Substitutions in a nanobody designed against ribosomal protein uS15m

The target was uS15m, a protein of the small mitochondrial ribosomal subunit, from Neognathae. The site lay on helices that mixed basic and nonpolar side chains. Every structure and outcome here was computed, and no binding was measured.

Target sequence: MTNPVLRAARGYAKAVTKKRKVAILTARIRTLEEHLQKHPKDKKNRRFLLMDLDRRRKMLGYLRRVNYSTFENTCKQLDIQYSPPQPYTRRVTKRWLVKKALCIKVFQEKQKLKAAERLKQRREWQARARAAREQQEKQVQKKQVQEEQAQEGTPV

Starting nanobody, numbered sequentially along the chain: QVQLVEYGGGSVQAGGYLRLSCVASGSTSSILEMGWYRQAPGKERELVASIVTDGITIYADSVKGRFTISRDNAKNTVYLQMNSLKPEDTAVYYCAAVDADNLDDDYWGQGTQVTVSS

The two are predicted to dock like this:
């Protein structure tokens, strides 16, 4: 079991290292933004900019979860506005509505099949239980007959 | 293709001061960040201070208020002014630089010894 004080110290050191990496990425992002304002058709550097922005967002998300104080200090010092990822929102289209209606129909048919299968399994279980009860009754009857036969064999 | 050379290490009494310098040579035009790390015997190398090309400085908590990092762009040189030195500051101090083309690998100097006597 690792010492909790040592584990906390390692976590703090990782946060400072992440702050450094965010600062370095921000410098490159700002250089790329300046270059792309002068050369907007440079698709290679635009791809590099988008990759750096994504990498920085991931590093800032990590800092936010692990050490919120360092995250706030980093954003304030570097003048970065962090936005957490937005939940997915789908624009409703005619194609989407048709697909959704089909999916609802498929789901409803699956539920009908599941219900029929459950009923079939329940009927089979009930039939096995009846057969087991009938076998038990036949064995009791057979034992009764054997006891009656043993009593008849007694000498008079 | 960047070479880093550290200067200014040595021995001082506690409460004293030292100034380290690091001169970068070679393909220096794409350097985004230079900084100082230190490694005491039996410890992991730790960040002491760094400076980014936009002027942003980062300090370890243990040295805030005592150490100052600065950069002379004309000389491709980074300085670390170390004031109010403590025996726990004793370590080998390394200069490091990060290039825009490879953010994952640092360039490193050979290191300079700093010893603070009580």
């Amino acid at each position: 079991m690792t010492n909790p004080v040592l584990r906390a110290a390692r976590g703090y050191a990782k946060a400072v290292t992440k702050k450094r990496k965010v600062a370095i990425l921000t410098a490159r992002i700002r250089t790329l933004e300046e270059h792309l304002q002068k050369h907007p058709k440079d698709k290679k550097n635009r791809r590099f900019l988008l990759m750096d922005l994504d990498r920085r967002r991931k590093m800032l998300g990590y800092l936010r979860r692990v050490n919120y104080s360092t995250f706030e200090n980093t954003c304030k010092q570097l003048d970065i506005q962090y936005s957490p990822p937005q939940p997915y929102t789908r624009r409703v289209t005619k194609r989407w509505l048709v697909k959704k209606a089909l999916c609802i129909k498929v789901f409803q048919e699956k539920q009908k099949l599941k219900a029929a299968e459950r009923l079939k399994q329940r009927r089979e279980w009930q039939a096995r239980a009846r057969a087991a009860r009938e076998q038990q009754e036949k064995q009791v009857q057979k034992k009764q007959v054997q006891e009656e036969q043993a009593q008849e064999g007694t000498p008079v | 293709q960047v070479q880093l050379v550290e200067y200014g290490g040595g021995s001082v009494q506690a409460g004293g001061y030292l100034r380290l310098s690091c001169v970068a040579s070679g393909s220096t035009s794409s350097i985004l960040e230079m900084g100082w790390y230190r490694q005491a015997p039996g410890k992991e190398r730790e960040l002491v201070a760094s400076i980014v090309t936009d002027g942003i400085t980062i300090y370890a908590d243990s040295v805030k208020g005592r150490f100052t990092i600065s950069r002379d762009n004309a000389k491709n040189t980074v300085y670390l002014q170390m004031n109010s030195l403590k025996p726990e500051d004793t370590a080998v101090y390394y200069c490091a630089a990060v290039d825009a083309d490879n953010l994952d690998d640092d360039y490193w100097g050979q290191g300079t010894q700093v010893t603070v006597s009580s």

In the starting model, target R20 formed salt bridges with binder E33 and D106 and a hydrogen bond with framework Y37. Binder L32, E33, V98 and L103 surrounded target I24. CDR3 also reached target L25, R28 and R55, while CDR2 met target K19, R20, A23, Q77 and L78. Each round was compared with the baseline, the best design up to that point.

1. I56Y + T57G scored far below the starting design. In CDR2, I56 had rested against target Q77 and L78, and T57 had formed a backbone hydrogen bond with Q77. The variant could not be placed reliably, perhaps because tyrosine crowded the patch or glycine loosened the backbone.

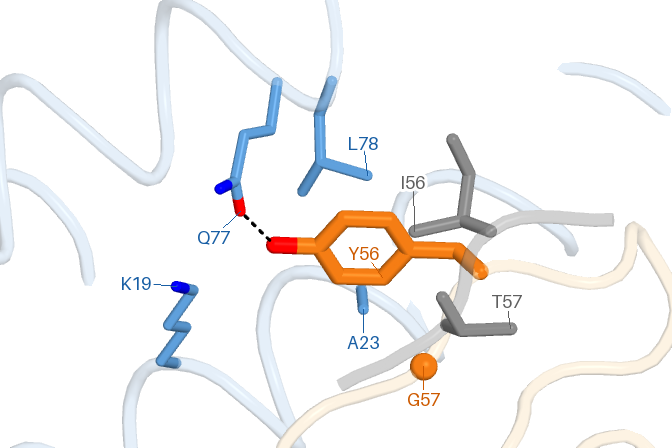
I56Y + T57G is shown near target K19, A23, Q77 and L78, with old side chains gray, new ones orange and target residues blue. Each close-up shows one of several predicted models, with close polar atoms joined by dashes; only those that persist from model to model count as bonds in the text.

2. E33R + V98N was computed to be highly unfavorable. CDR1 E33 had paired with target R20, and both it and CDR3 V98 had touched I24. No dependable pose emerged. Repulsion between arginines or a polar amide against I24 could have been responsible.

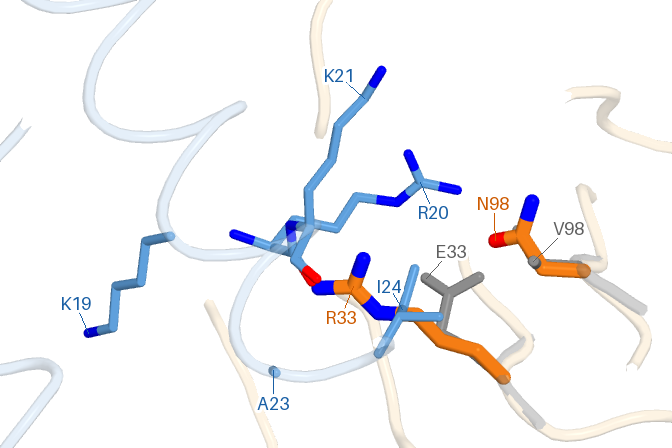
E33R + V98N is overlaid on the baseline pose near target R20 and I24.

3. With T57D + V98T, predicted binding was much weaker. The original residues had supplied the backbone bond to target Q77 and nonpolar contact with I24, but the new contacts were uncertain. Threonine resembles valine in shape, so any cost at binder position 98 probably came from its hydroxyl, although the added charge at 57 may also have mattered.

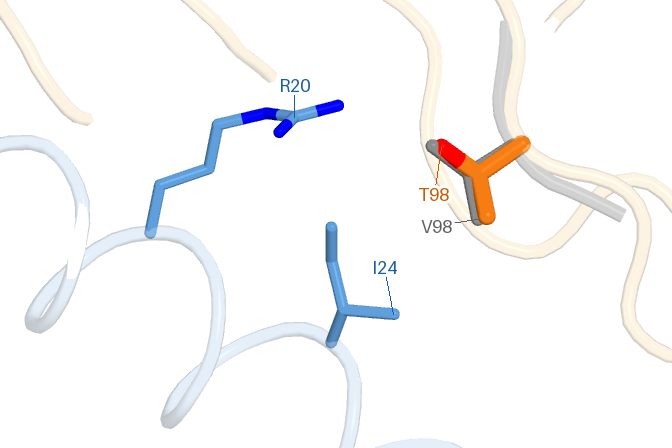
V98T is superimposed on the baseline pose beside target R20 and I24.

4. D101T + L103Q was far inferior by the score. In CDR3, D101 had only grazed target R28, whereas L103 had nestled among I24, L25 and R28. A polar glutamine in that largely nonpolar setting seemed the likelier reason that no reliable pose remained.

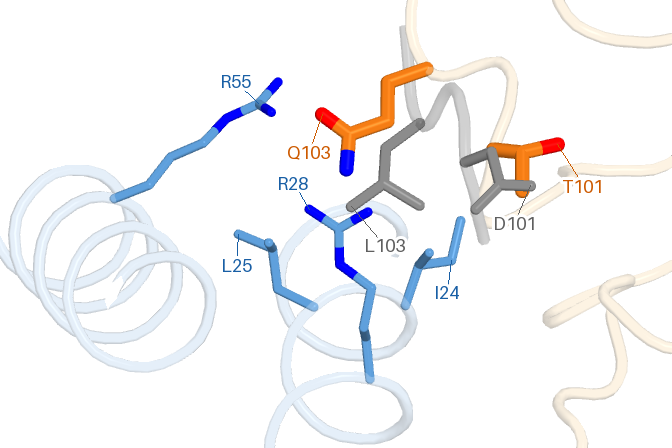
D101T + L103Q is laid onto the baseline pose near target I24, L25, R28 and R55.

5. L32V + D101Q scored far below the baseline. Binder L32, in CDR1, had spanned target I24 and R28, while D101 was peripheral. The shorter valine may have fallen short of that surface, though the model was too uncertain to show this.

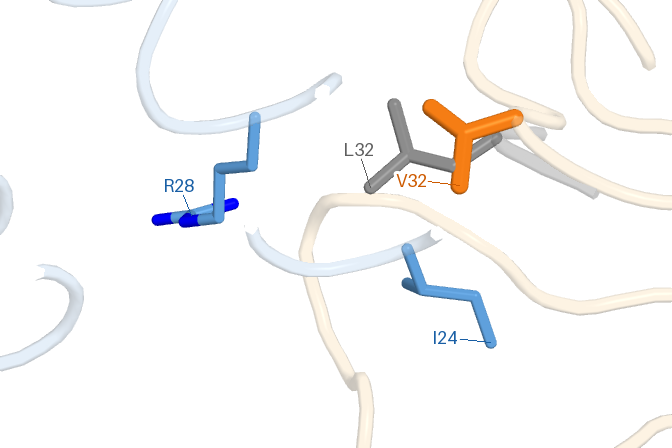
Binder L32V appears beside target I24 and R28.

6. L32M + I56L gave much weaker predicted binding. The old side chains had lain against target I24 and R28, and Q77 and L78, respectively. Both replacements were hydrophobic, yet the pose became unreliable, suggesting that shape mattered at one or both positions.

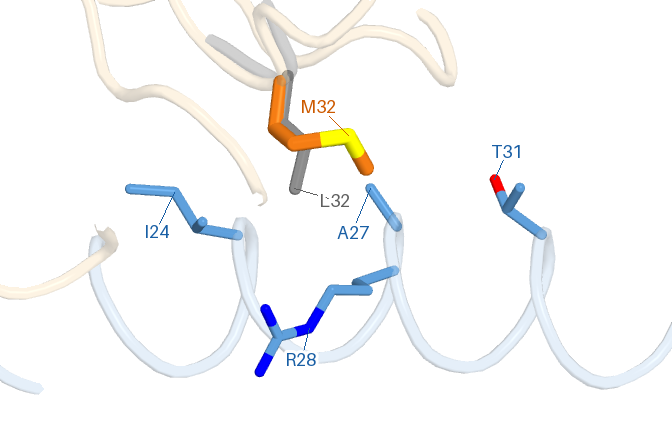
Binder L32M is overlaid on the baseline pose near target I24, A27, R28 and T31.

7. S50D + L103W was computed to be strongly unfavorable. CDR2 S50 had made only marginal contact with target R20, and L103 had fitted against I24, L25 and R28. The variant's placement was unresolved. Tryptophan may have been too bulky, or another acid near binder E33 and D106 may have been repelled.

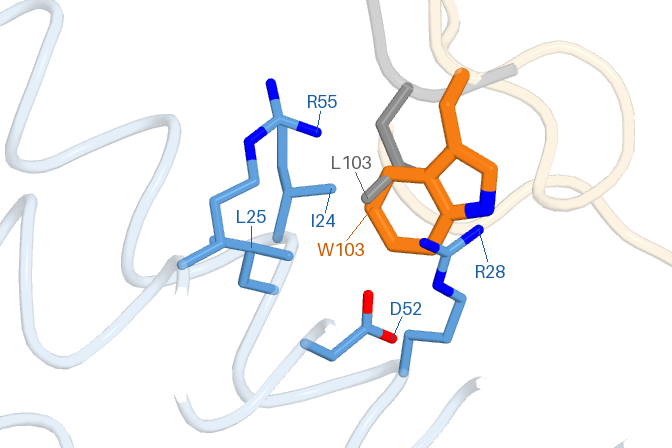
L103W is superimposed on the baseline pose among target I24, L25, R28, D52 and R55.

8. L32G + I58F proved far inferior by the score. Glycine removed the side chain that had covered target I24 and R28, and phenylalanine put a ring where CDR2 I58 had met K19 and R20. Either lost packing or crowding could explain the lack of a credible pose.

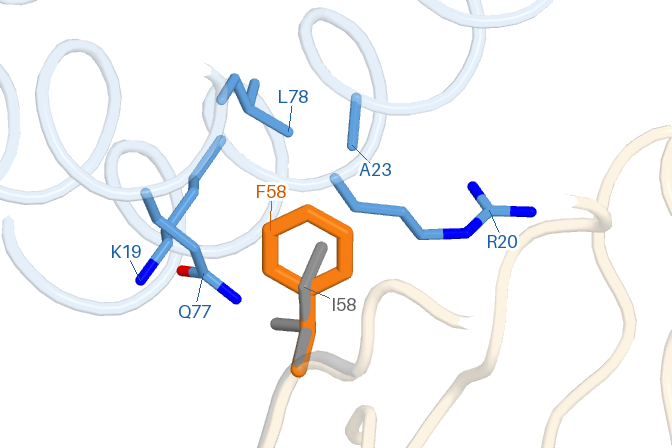
I58F is laid onto the baseline pose near target K19, R20 and A23.

9. A100F + D106E scored far above the starting design and became the baseline. In CDR3, F100 kept the backbone hydrogen bond to target R28 and added packing against R28 and T31, plausibly because a broad ring could cover surface beyond alanine's reach. E106 preserved the salt bridge to R20, while binder L32 lost contact with I24. This round alone could not separate the two substitutions.

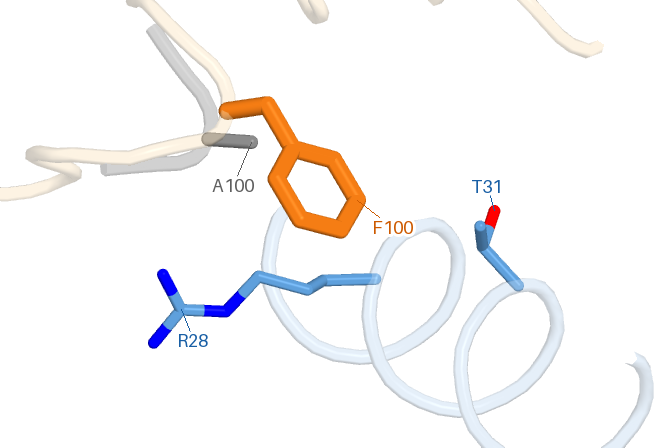
A100F appears with target R28 and T31.

10. For L32M + D104Q, predicted binding was much weaker than for the new baseline. Binder L32 had still touched target R28, and CDR3 D104 had formed a salt bridge with R55, which neutral glutamine could not reproduce. The pose was uncertain, and methionine may have shared in the cost.

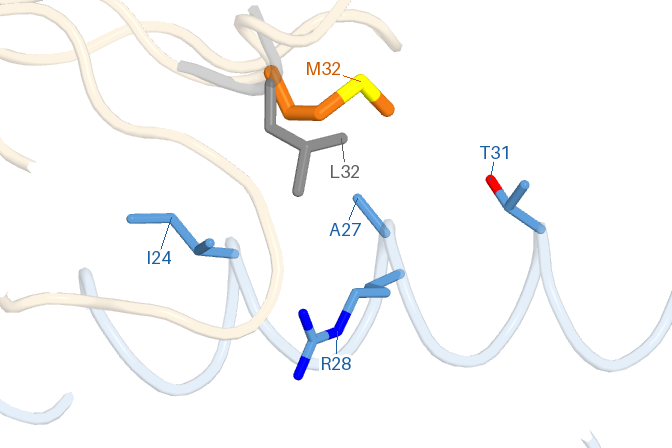
Binder L32M is superimposed on the baseline pose beside target I24, A27, R28 and T31.

11. D54S + D101E scored about level with the baseline and was not retained. CDR2 position 54 had no consistent target contact with either side chain, and E101 brushed target R28 as lightly as D101 had. Both positions appeared to lie outside the core interface.

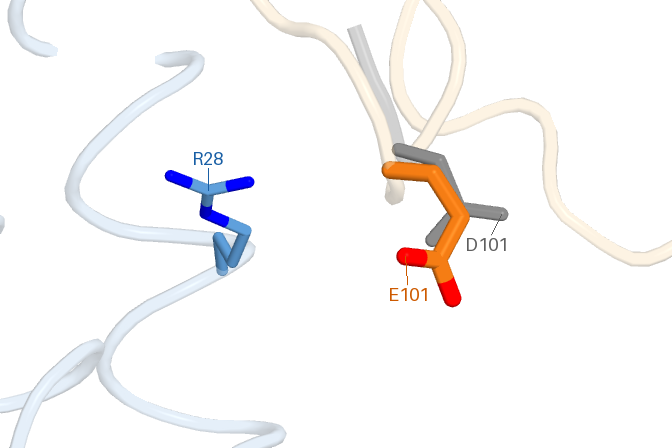
D101E is shown next to target R28.

12. V52Y + I56T was computed to be highly unfavorable. In CDR2, V52 had sat against target A23, and I56 against Q77 and L78. No trustworthy contacts emerged for the variant. Tyrosine may have overfilled the space at A23, or threonine may have offered L78 too little nonpolar surface.

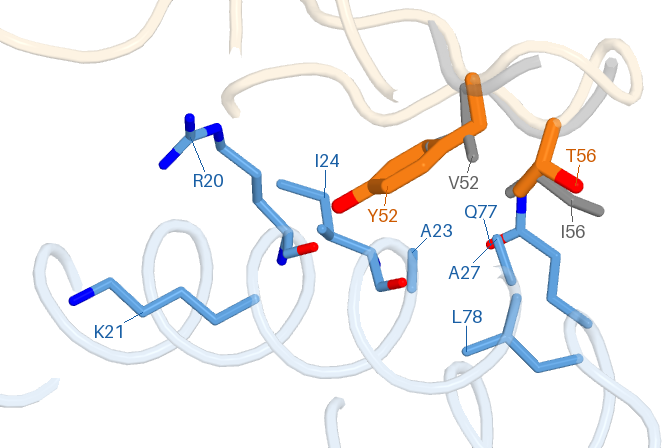
V52Y + I56T is overlaid on the baseline pose near target A23, Q77 and L78.

13. L32S + F100M scored far below the baseline. Both original binder residues had leaned on target R28, and F100 also on T31. A small polar serine and a flexible methionine probably covered this surface less well, although their placement was uncertain.

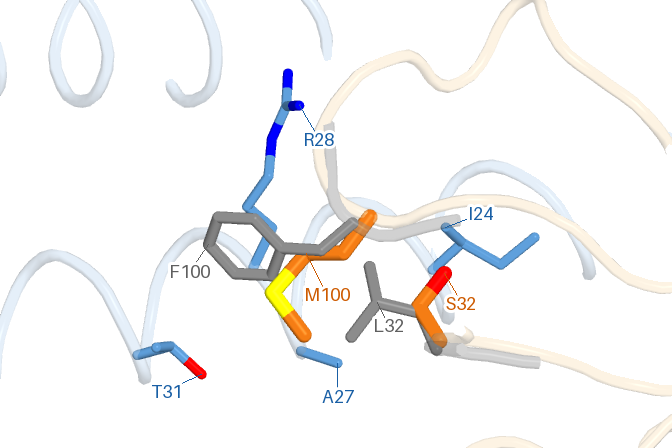
Binder L32S + F100M is laid onto the baseline pose near target I24, R28 and T31.

14. F100D + L103V left predicted binding much weaker. It removed the ring that had met target R28 and T31 and shortened the side chain facing I24, L25 and R28. Aspartate might in principle have paired with R28, but no convincing pose formed, consistent with a need for nonpolar bulk in this part of CDR3.

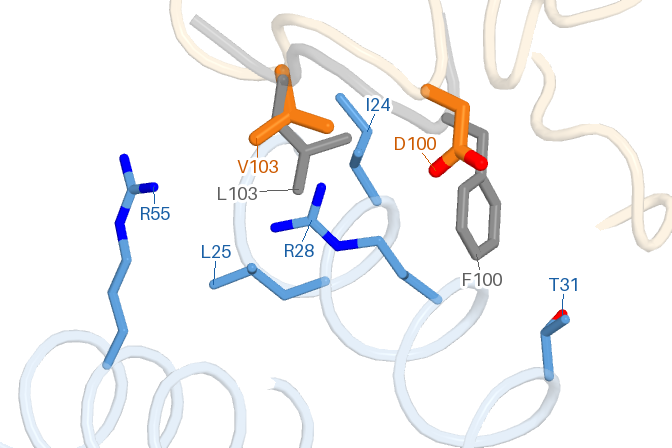
F100D + L103V appears among target I24, L25, R28, T31 and R55.

15. E33W + V52L was far inferior by the score. Tryptophan could not replace the salt bridge from E33 to target R20, and leucine enlarged the side chain facing A23. Lost charge pairing or excess bulk may explain why the variant could not be positioned with confidence.

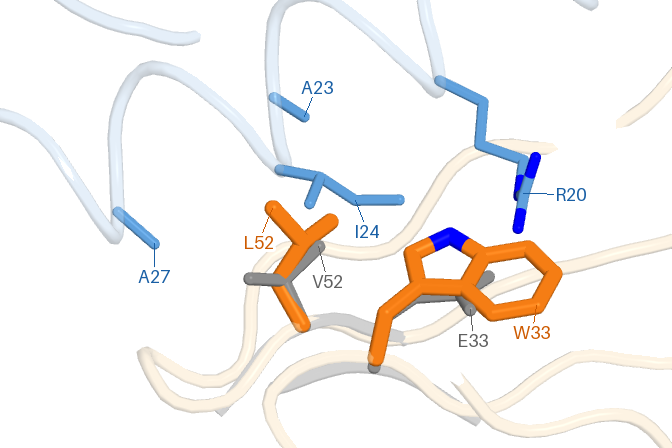
E33W + V52L is superimposed on the baseline pose beside target R20, A23, I24 and A27.

16. D101Y + L103I was superior by the score, and both substitutions were carried forward. Y101, like D101, only skimmed target R28. I103 retained leucine's contacts with I24, L25 and R28 and gained a backbone hydrogen bond to target K21, while binder D104 gained a salt bridge to the same lysine. Isoleucine's branching may have settled the loop without sacrificing nonpolar volume, though a contribution from tyrosine could not be excluded.

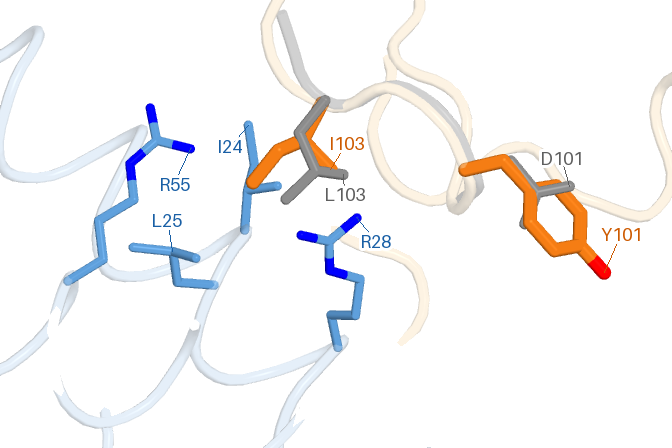
D101Y + L103I is shown with target I24, L25, R28 and R55.

17. T28I + E106D left predicted binding essentially unchanged, and the baseline stood. Binder position 28, in CDR1, made no lasting target contact in either form, and both acids at 106 paired with target R20. This tolerance suggested that the gain in round 9 had come mainly from F100.

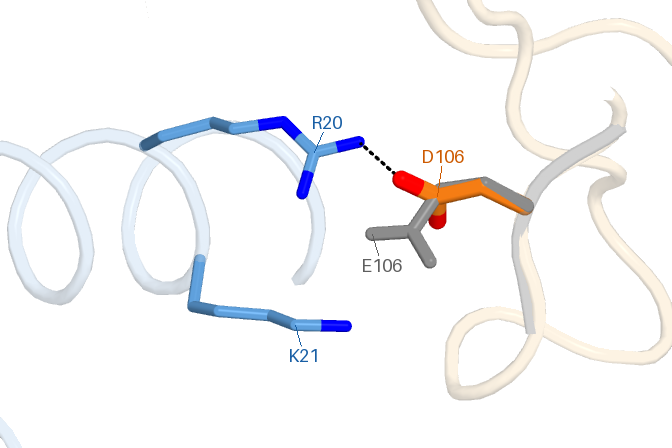
E106D appears beside target R20 and K21.

The best design came from round 16 and carried A100F + D101Y + L103I + D106E. It scored far above the start, and its interface was predicted with moderate confidence.

Final sequence: QVQLVEYGGGSVQAGGYLRLSCVASGSTSSILEMGWYRQAPGKERELVASIVTDGITIYADSVKGRFTISRDNAKNTVYLQMNSLKPEDTAVYYCAAVDFYNIDDEYWGQGTQVTVSS

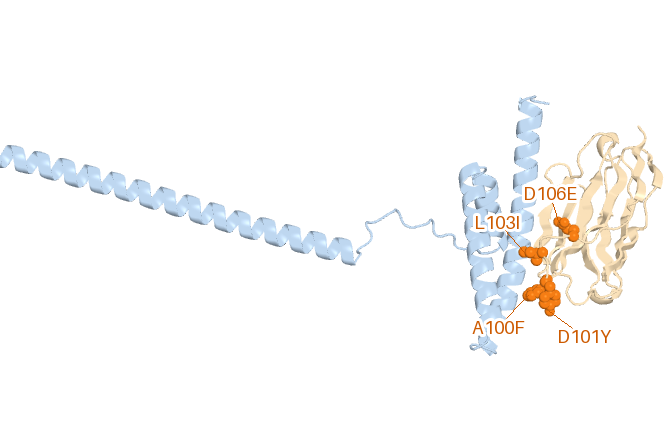
The final complex is shown with the target pale blue, the binder pale orange and side chains that differ from the start as orange spheres.

Overall, the predictions favored a binder that paired the target's basic residues with acids and closely covered the nonpolar surface between them. Target R20 was served by binder E33, Y37 and either acid at 106, and target K21 and R55 by binder D104. An aromatic ring at binder position 100 suited target R28 and T31, and also reached target L32 in the final model. A branched aliphatic residue at 103, isoleucine in the best design, suited target I24, L25 and R28. Binder L32, L47, V52, I56, I58 and V98 completed the packing, with T57 supplying a backbone bond, while positions 28, 54 and 101 tolerated some change. The predictions disfavored variants that removed the acids at 33 or 104, and most that shrank, enlarged, reshaped or added polarity to the packing residues, although paired substitutions left the individual costs uncertain.